Q: A tryptophan sits on one strand of the site on this target, a Bys1 family protein from Aspergillus. How does the minibinder meet it?

Target: MKPTILQSFPLLPLLLPLTTTHPTLQDTTTITPGHAIILNTCAFPIYAWSVSSTVGPQITIPAAPPSTSSSSNTNASTKYSNYTEPYHHDPQTGGVSIKLTTLRNGLYTGAPQTIFAYNFVEGQNQVWFDLSDVYGDPFKGRRVSVQVRVVQGGEGGGGGWEESIVWEDGVPAGGSQVRVVGAERDLVVRLCS

Starting binder: MERNLIIIEEDLTKEEMLEKAKEVVKEHQKDPNQTIMVEIIKSDGSIAEFEFMGGFLVSIKNL

A model of the two together, with the target as the first chain:
């Protein structure tokens, strides 16, 4: 006599992991990429070009307001001129290089350049960046830095910034300069302070 | 001061210039954390520029 085990297996829904509404493979493409920002705190205008497989137009970033002209000008809300672009991927270069000069038309006249390059690696939600002086040091004697926005800043906190690259005298400090951060984080190149 | 600038004078097509720039960067990159600029002087005397940051191509000018 053998017990016939009618094991009806209503194996139920042990398949439920497969129906997961889990953001299981929440593709990293759900983030909003940040921006590359050039912040001019110098007493003179800066001329910039965003270059990838094509050369963008000249961008004039006006001089910072005089800091000594008025006591109201010392408020924390002092506005500096900037240029901002969202990170983008060029089909041919992949990356983007922003050329900074102190002379109008300087990209074409061979003026000294500070070069800020970034590569937005979309599939990895990363942005790679550096500063370089292959074509000179137009900010020699003045501080230049690349800073990364702190993501912790609640609504409109204006955010803290973390220094990533610092040229205390406007020239390379030596050592490694290439950095990588999450692509949702803004990068700012701060000139003259 | 030494700049990471490599200058090449050869009569190349546009496709050949990009491949040449990549080849030269591989041969001469001593510090992967420094930007390398490659200049190729074209037959008409104009200069194509190729910028490599950390091994990434990041800009082309005057190709």
């Amino acid at each position: 006599m053998k017990p016939t085990i009618l094991q009806s297996f209503p194996l139920l829904p042990l398949l439920l992991p497969l129906t997961t509404t889990h953001p299981t493979l929440q593709d990293t493409t759900t983030i909003t990429p940040g921006h590359a920002i050039i912040l001019n705190t110098c007493a003179f205008p800066i001329y910039a070009w965003s270059v990838s497989s094509t050369v963008g137009p000249q961008i004039t970033i006006p001089a910072a307001p005089p800091s000594t002209s008025s006591s109201s000008n010392t408020n924390a809300s002092t506005k500096y001129s900037n240029y901002t672009e969202p990170y983008h991927h060029d089909p041919q270069t992949g990356g983007v290089s922003i050329k900074l000069t102190t002379l109008r038309n300087g990209l074409y006249t061979g003026a000294p350049q500070t070069i800020f390059a970034y590569n937005f690696v979309e599939g990895q939600n990363q942005v790679w960046f550096d500063l370089s002086d292959v074509y000179g040091d137009p900010f020699k004697g003045r501080r230049v830095s690349v800073q990364v926005r702190v993501v912790q800043g609640g609504e409109g906190g204006g955010g803290g910034w973390e220094e990533s690259i610092v040229w205390e005298d406007g020239v390379p400090a030596g050592g490694s300069q290439v950095r990588v951060v999450g692509a949702e984080r803004d990068l700012v190149v701060r000139l003259c302070s | 001061m030494e700049r990471n600038l490599i200058i090449i004078e050869e009569d190349l097509t546009k496709e050949e210039m990009l491949e040449k720039a990549k080849e030269v960067v591989k041969e001469h990159q001593k510090d992967p954390n420094q930007t390398i600029m490659v200049e190729i002087i074209k037959s008409d005397g104009s200069i194509a520029e190729f910028e490599f940051m950390g091994g990434f191509l990041v800009s082309i000018k005057n190709l």

A: The structures and binding changes here are all computed, with no measurement to confirm them. The tryptophan is the target's W128, and the binder's M53 and F56 lie against it. Binder residues 57 to 60 form backbone hydrogen bonds with target S52 and G95 to S97. Each design is compared with the parent sequence, meaning the best so far.

Q: Does L63->R, at the binder's tail, favour binding or disfavour it?

A: It strongly disfavours it, by prediction. L63 only grazes target Q92, yet the arginine design cannot be placed reliably. So slight a contact does not explain the drop.

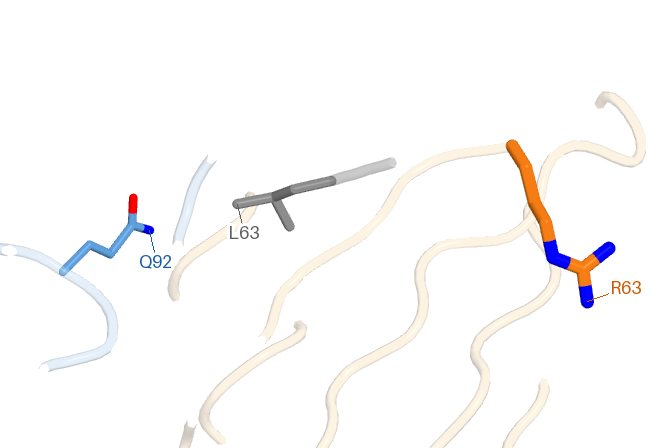
L63->R overlaid on the parent's pose near Q92, with the old side chain gray, the new one orange and target residues blue. Only one of the repeated predictions is pictured each time, with dashes for its possible hydrogen bonds; only those that persist from model to model count as bonds in the text.

Q: What does N4->D, in the binder's first loop, do to affinity?

A: It sharply reduces predicted affinity. N4 brushes target V134, and with aspartate the docking becomes uncertain. The added negative charge may suit nearby target D133 poorly.

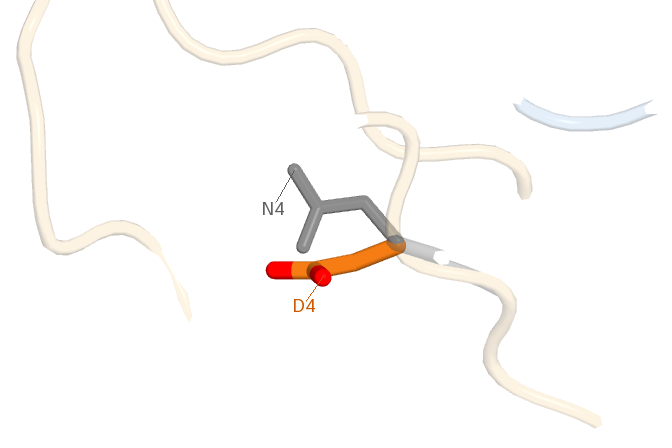
N4->D overlaid on the parent's pose, with no target residue close enough to draw.

Q: Should I expect N33->P, in a binder loop, to leave binding intact or change it?

A: Expect a change for the better. N33 rests on target V178, while proline only skims S176 and V178, but binder Q34 gains a hydrogen bond to the S176 backbone. Proline may stiffen the loop in a useful shape. It joins the parent sequence.

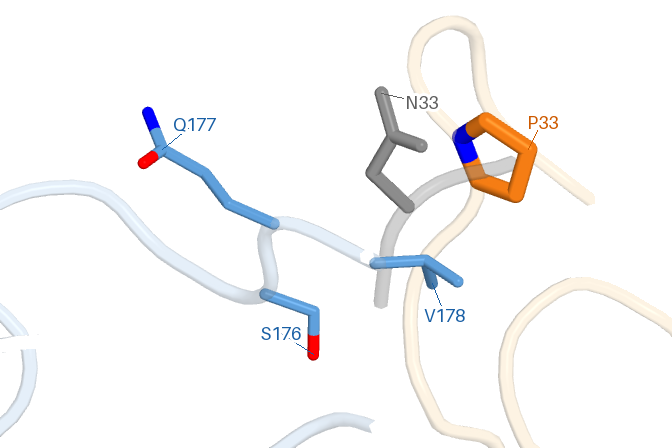
N33->P beside target S176, Q177 and V178.

Q: Should I prioritize R3->G with M53->S?

A: No, predicted binding falls steeply. Glycine gives up loop residue R3's contact with target V134. M53, on the binder's third strand, covers target A117, Y118, W128, F129, D130 and V178, whereas serine only hydrogen-bonds to D130. The binder shifts and loses its bonds to S176. Uncovering that largely hydrophobic patch is a plausible cause, though neither swap appears alone.

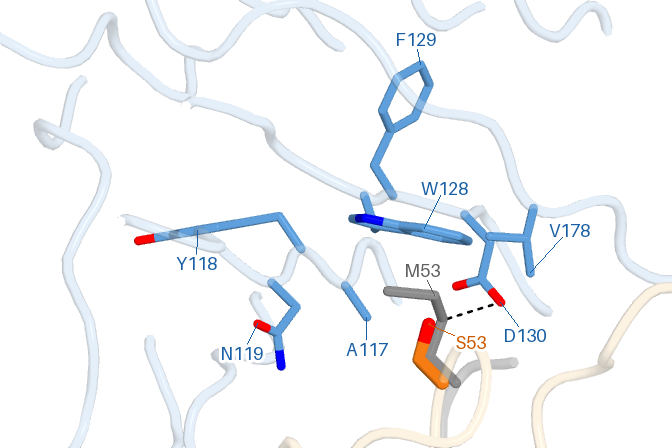
M53->S among target residues including A117, W128, D130 and V178.

Q: Is M37->F with E51->R favourable?

A: It is predicted to be very unfavourable, and no dependable complex emerges. In the parent, M37 on the second strand touches target Y135, and E51 on the third hydrogen-bonds to target S97 and forms a salt bridge with K99. Arginine would bring like charges together, but the rigid phenylalanine could also be responsible.

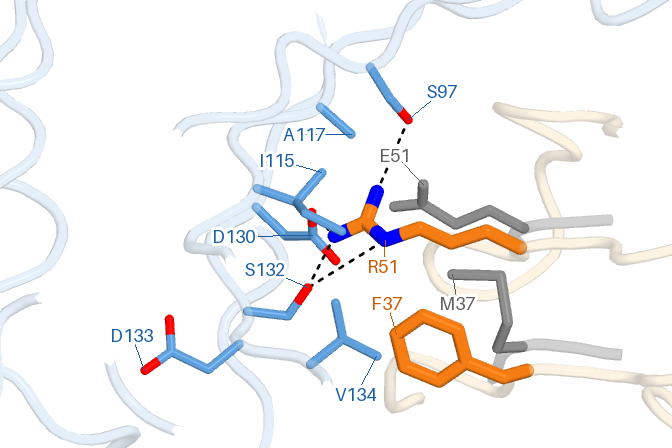
E51->R and M37->F near target S97, I115, D130 and V134.

Q: How does V58->I, on the binder's fourth strand, affect affinity?

A: It reduces it in the model. V58 nestles against target G95 and A117 and pairs its backbone with V96 and S97. Isoleucine reaches N119 and bonds to T93 instead, and binder L57 loses its backbone bond to G95. The extra bulk seems to disturb the strand pairing.

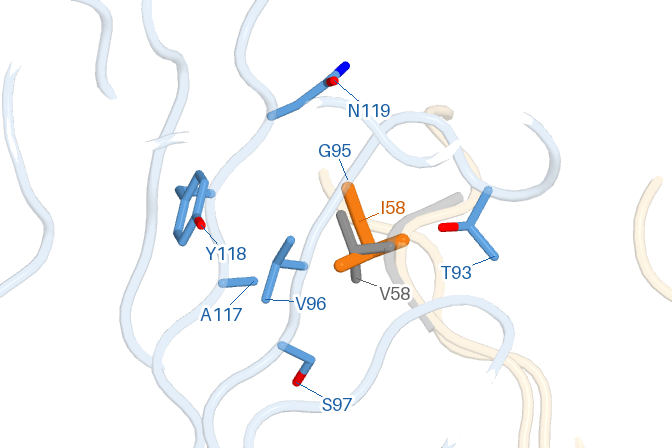
V58->I beside target T93, G95 to S97, A117 and N119.

Q: Would R3->K with S59->D leave binding intact?

A: No, the prediction is much worse. Lysine keeps the V134 contact and adds salt bridges to target D133 and D137. On the fourth strand, aspartate turns S59's hydrogen bond with target K99 into a salt bridge. However, binder I60 loses its backbone bond to S52, and binder K61 sits close to the like-charged K99. Those costs may outweigh the new charge pairs.

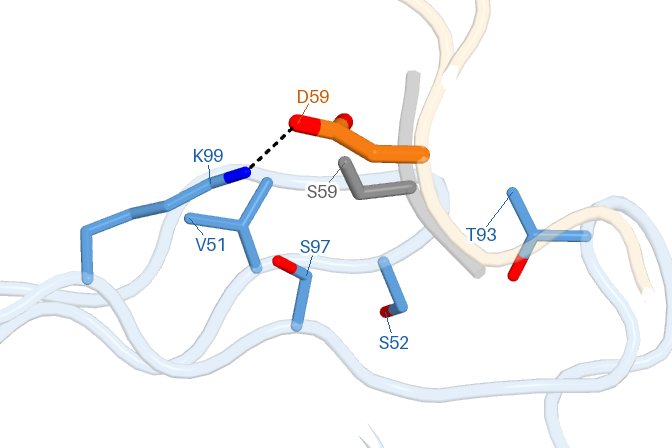
S59->D near target V51, S52 and K99.

Q: Is N4->M with S59->Y worth making?

A: No, expected binding drops heavily. Methionine loses N4's faint touch on V134. Tyrosine leans on target V51 and K99 without serine's hydrogen bond, and the binder's E49 and K61 slip off Y135 and V55. The ring may crowd the strand, but the two effects cannot be separated.

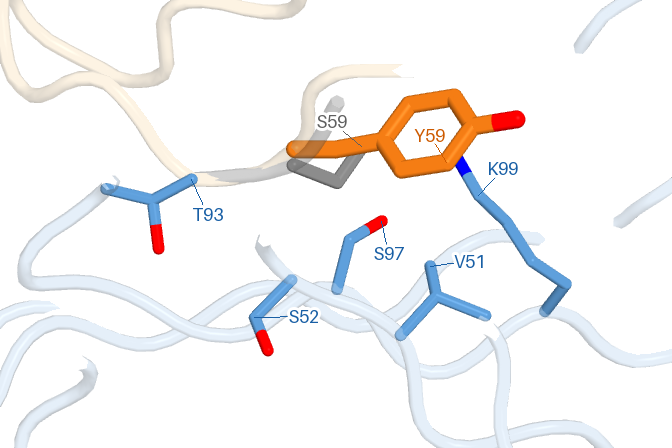
S59->Y near target V51, S97 and K99.

Q: Does I60->L, further along that strand, favour binding?

A: It seems neutral in the prediction. Leucine keeps the backbone bond to target S52 and the contact with T93, trading Q92 for S53. Binder Q34's bond to S176 disappears without evident cost. The parent keeps isoleucine.

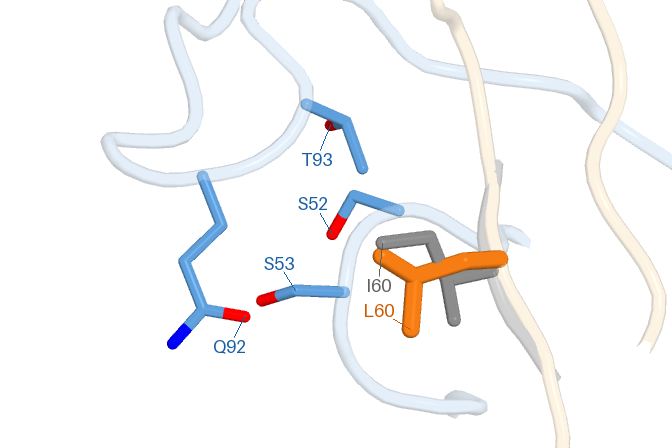
I60->L beside target S52, S53, Q92 and T93.

Q: What does its neighbour K61->A do to affinity?

A: It leaves predicted affinity about the same. Lysine lies against target V55 and L107, while alanine makes no lasting contact, so those contacts appear dispensable. The swap is not kept.

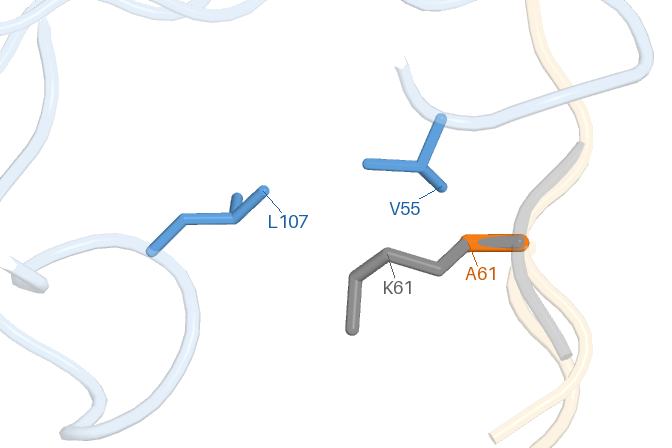
K61->A near target V55 and L107.

Q: Should I expect R3->Y with S59->N to change binding?

A: Yes, expect it to be far worse. The pair replaces the side chains that meet target V134, V51 and K99, and the resulting placement is too uncertain to interpret. Positions 3 and 59 have changed only alongside other swaps, so neither can be singled out.

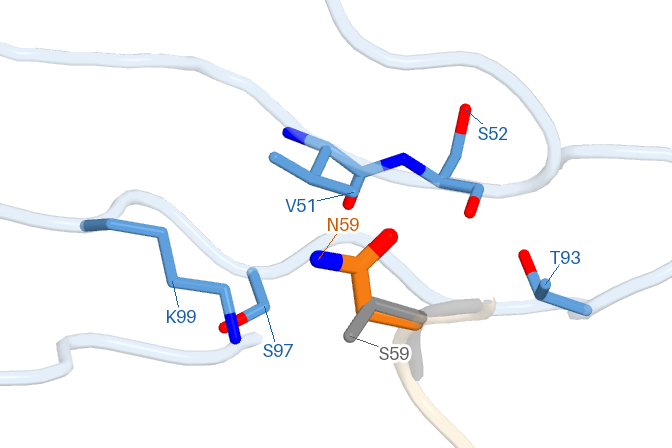
S59->N overlaid on the parent's pose near target V51, S52 and K99.

Q: Should I prioritize F56->I, on the fourth strand?

A: No, computed binding falls. Phenylalanine touches target N119 and W128, but isoleucine reaches only N119. Losing contact between the aromatic rings is the likely cost.

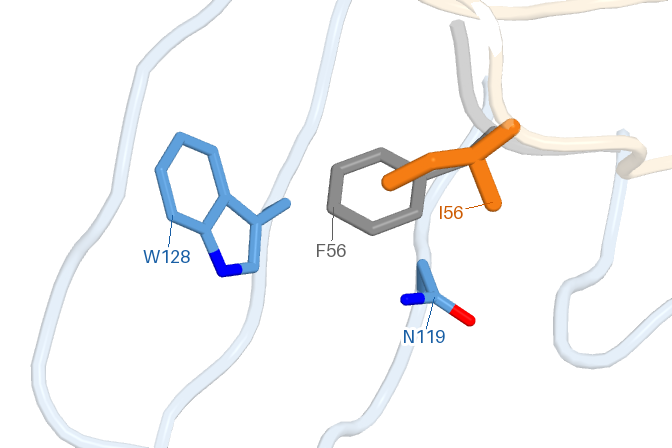
F56->I beside target N119 and W128.

Q: Does K61->Y favour binding or disfavour it?

A: Neither, the prediction suggests. Tyrosine keeps target V55 and exchanges L107 for Y108. As with alanine, the side chain here seems to matter little, and lysine stays.

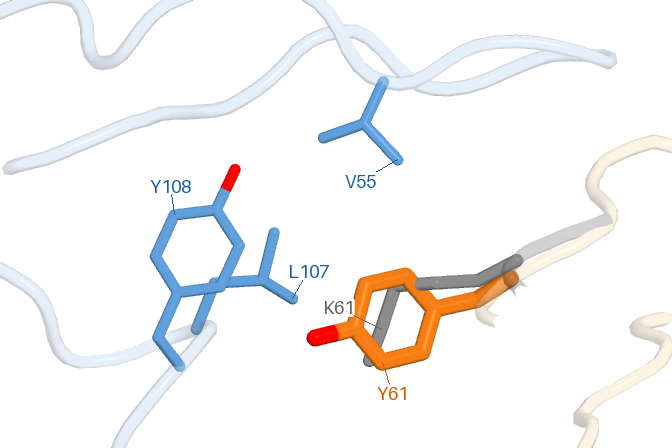
K61->Y near target V55, L107 and Y108.

Q: What do E49->L and V58->L together do to affinity?

A: They greatly reduce it, by prediction, leaving no trustworthy binding arrangement. E49, on the third strand, normally rests against target Y135. Leucine at 58 may crowd the pairing at G95 to S97, as isoleucine seems to, but losing the glutamate could matter too.

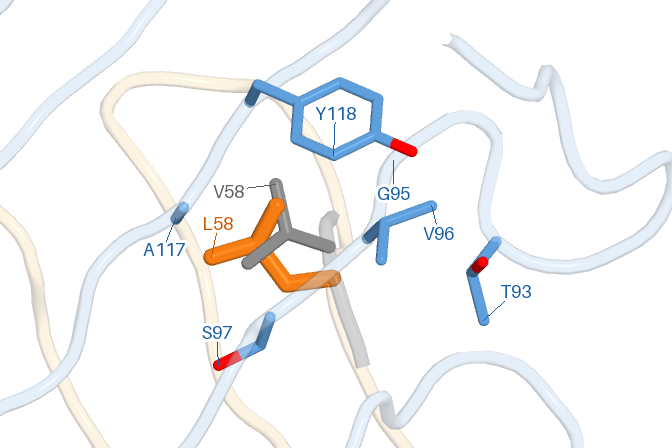
V58->L near target G95 to S97 and A117.

Q: Would E49->K alone leave binding intact?

A: No, modelled binding becomes much weaker. Lysine hardly reaches Y135, the binder shifts, and its S59 loses contact with target V51 and K99. That suggests glutamate helps seat the sheet, though how is unclear.

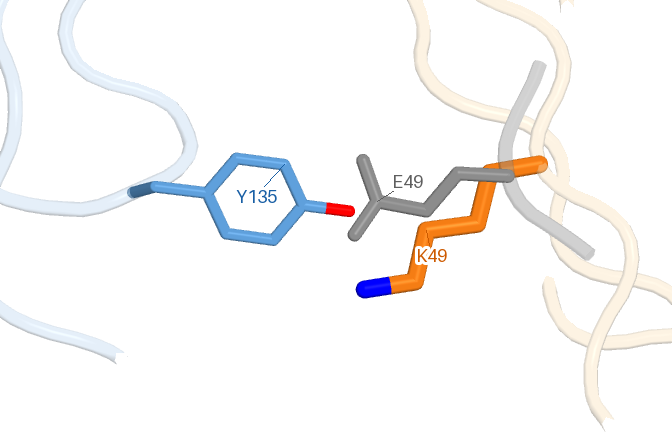
E49->K beside target Y135.

Q: Should I prioritize E9->D with E39->W?

A: Yes, predicted binding rises. Neither acidic residue at loop position 9 holds any contact with the target. On the second strand, tryptophan keeps E39's hydrogen bond to target Y135 and also presses against that residue, while the binder's T35 and K61 let go of S176 and L107. The added aromatic contact is a plausible explanation, though it is not isolated. Both swaps enter the parent sequence.

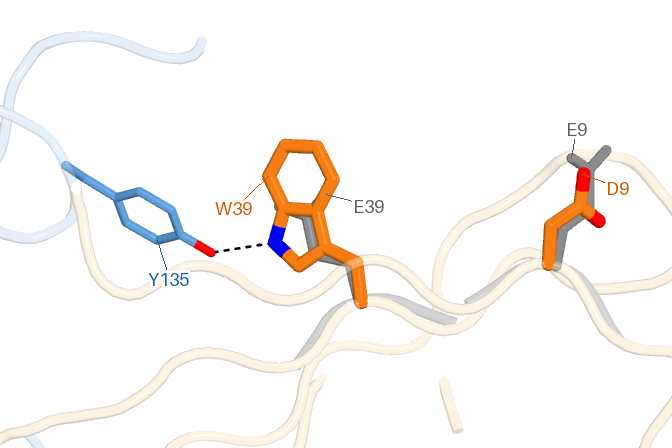
E39->W and E9->D, shown with target Y135.

Q: Which design comes out best overall?

A: That last one, carrying E9->D, N33->P and E39->W. It has a confidently modelled interface and is predicted to bind far better than the start.

Final binder: MERNLIIIDEDLTKEEMLEKAKEVVKEHQKDPPQTIMVWIIKSDGSIAEFEFMGGFLVSIKNL

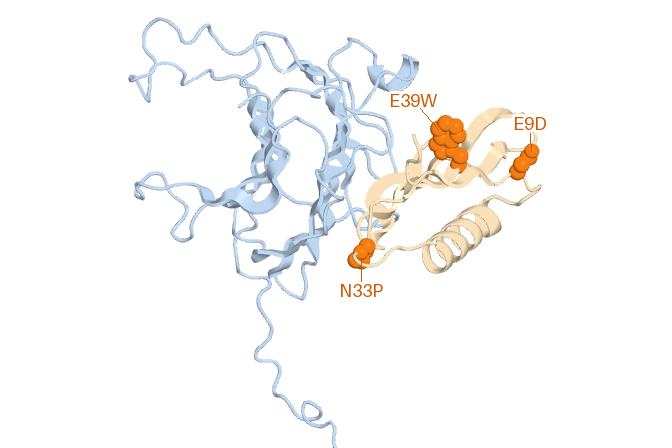
The final complex, with the target pale blue, the binder pale orange and the changed side chains as orange spheres.

Q: What does this target want from a binder?

A: The predictions favor backbone pairing between binder residues 57 to 60 and target S52 and G95 to S97, with a compact valine at 58. They favor phenylalanine at 56 against W128, glutamate at 49 beside Y135, and proline at 33 near the S176 loop. From paired swaps, and so less certainly, they support a long hydrophobic side chain at 53, an acid at 51 facing K99, a small serine at 59, and tryptophan at 39 against Y135.

Position 60 accepts leucine, and 61 accepts small or large side chains. The predictions argue against extra bulk at 58, losing the ring at 56, lysine at 49, aspartate at 4 and arginine at 63, even though the last two positions scarcely meet the target.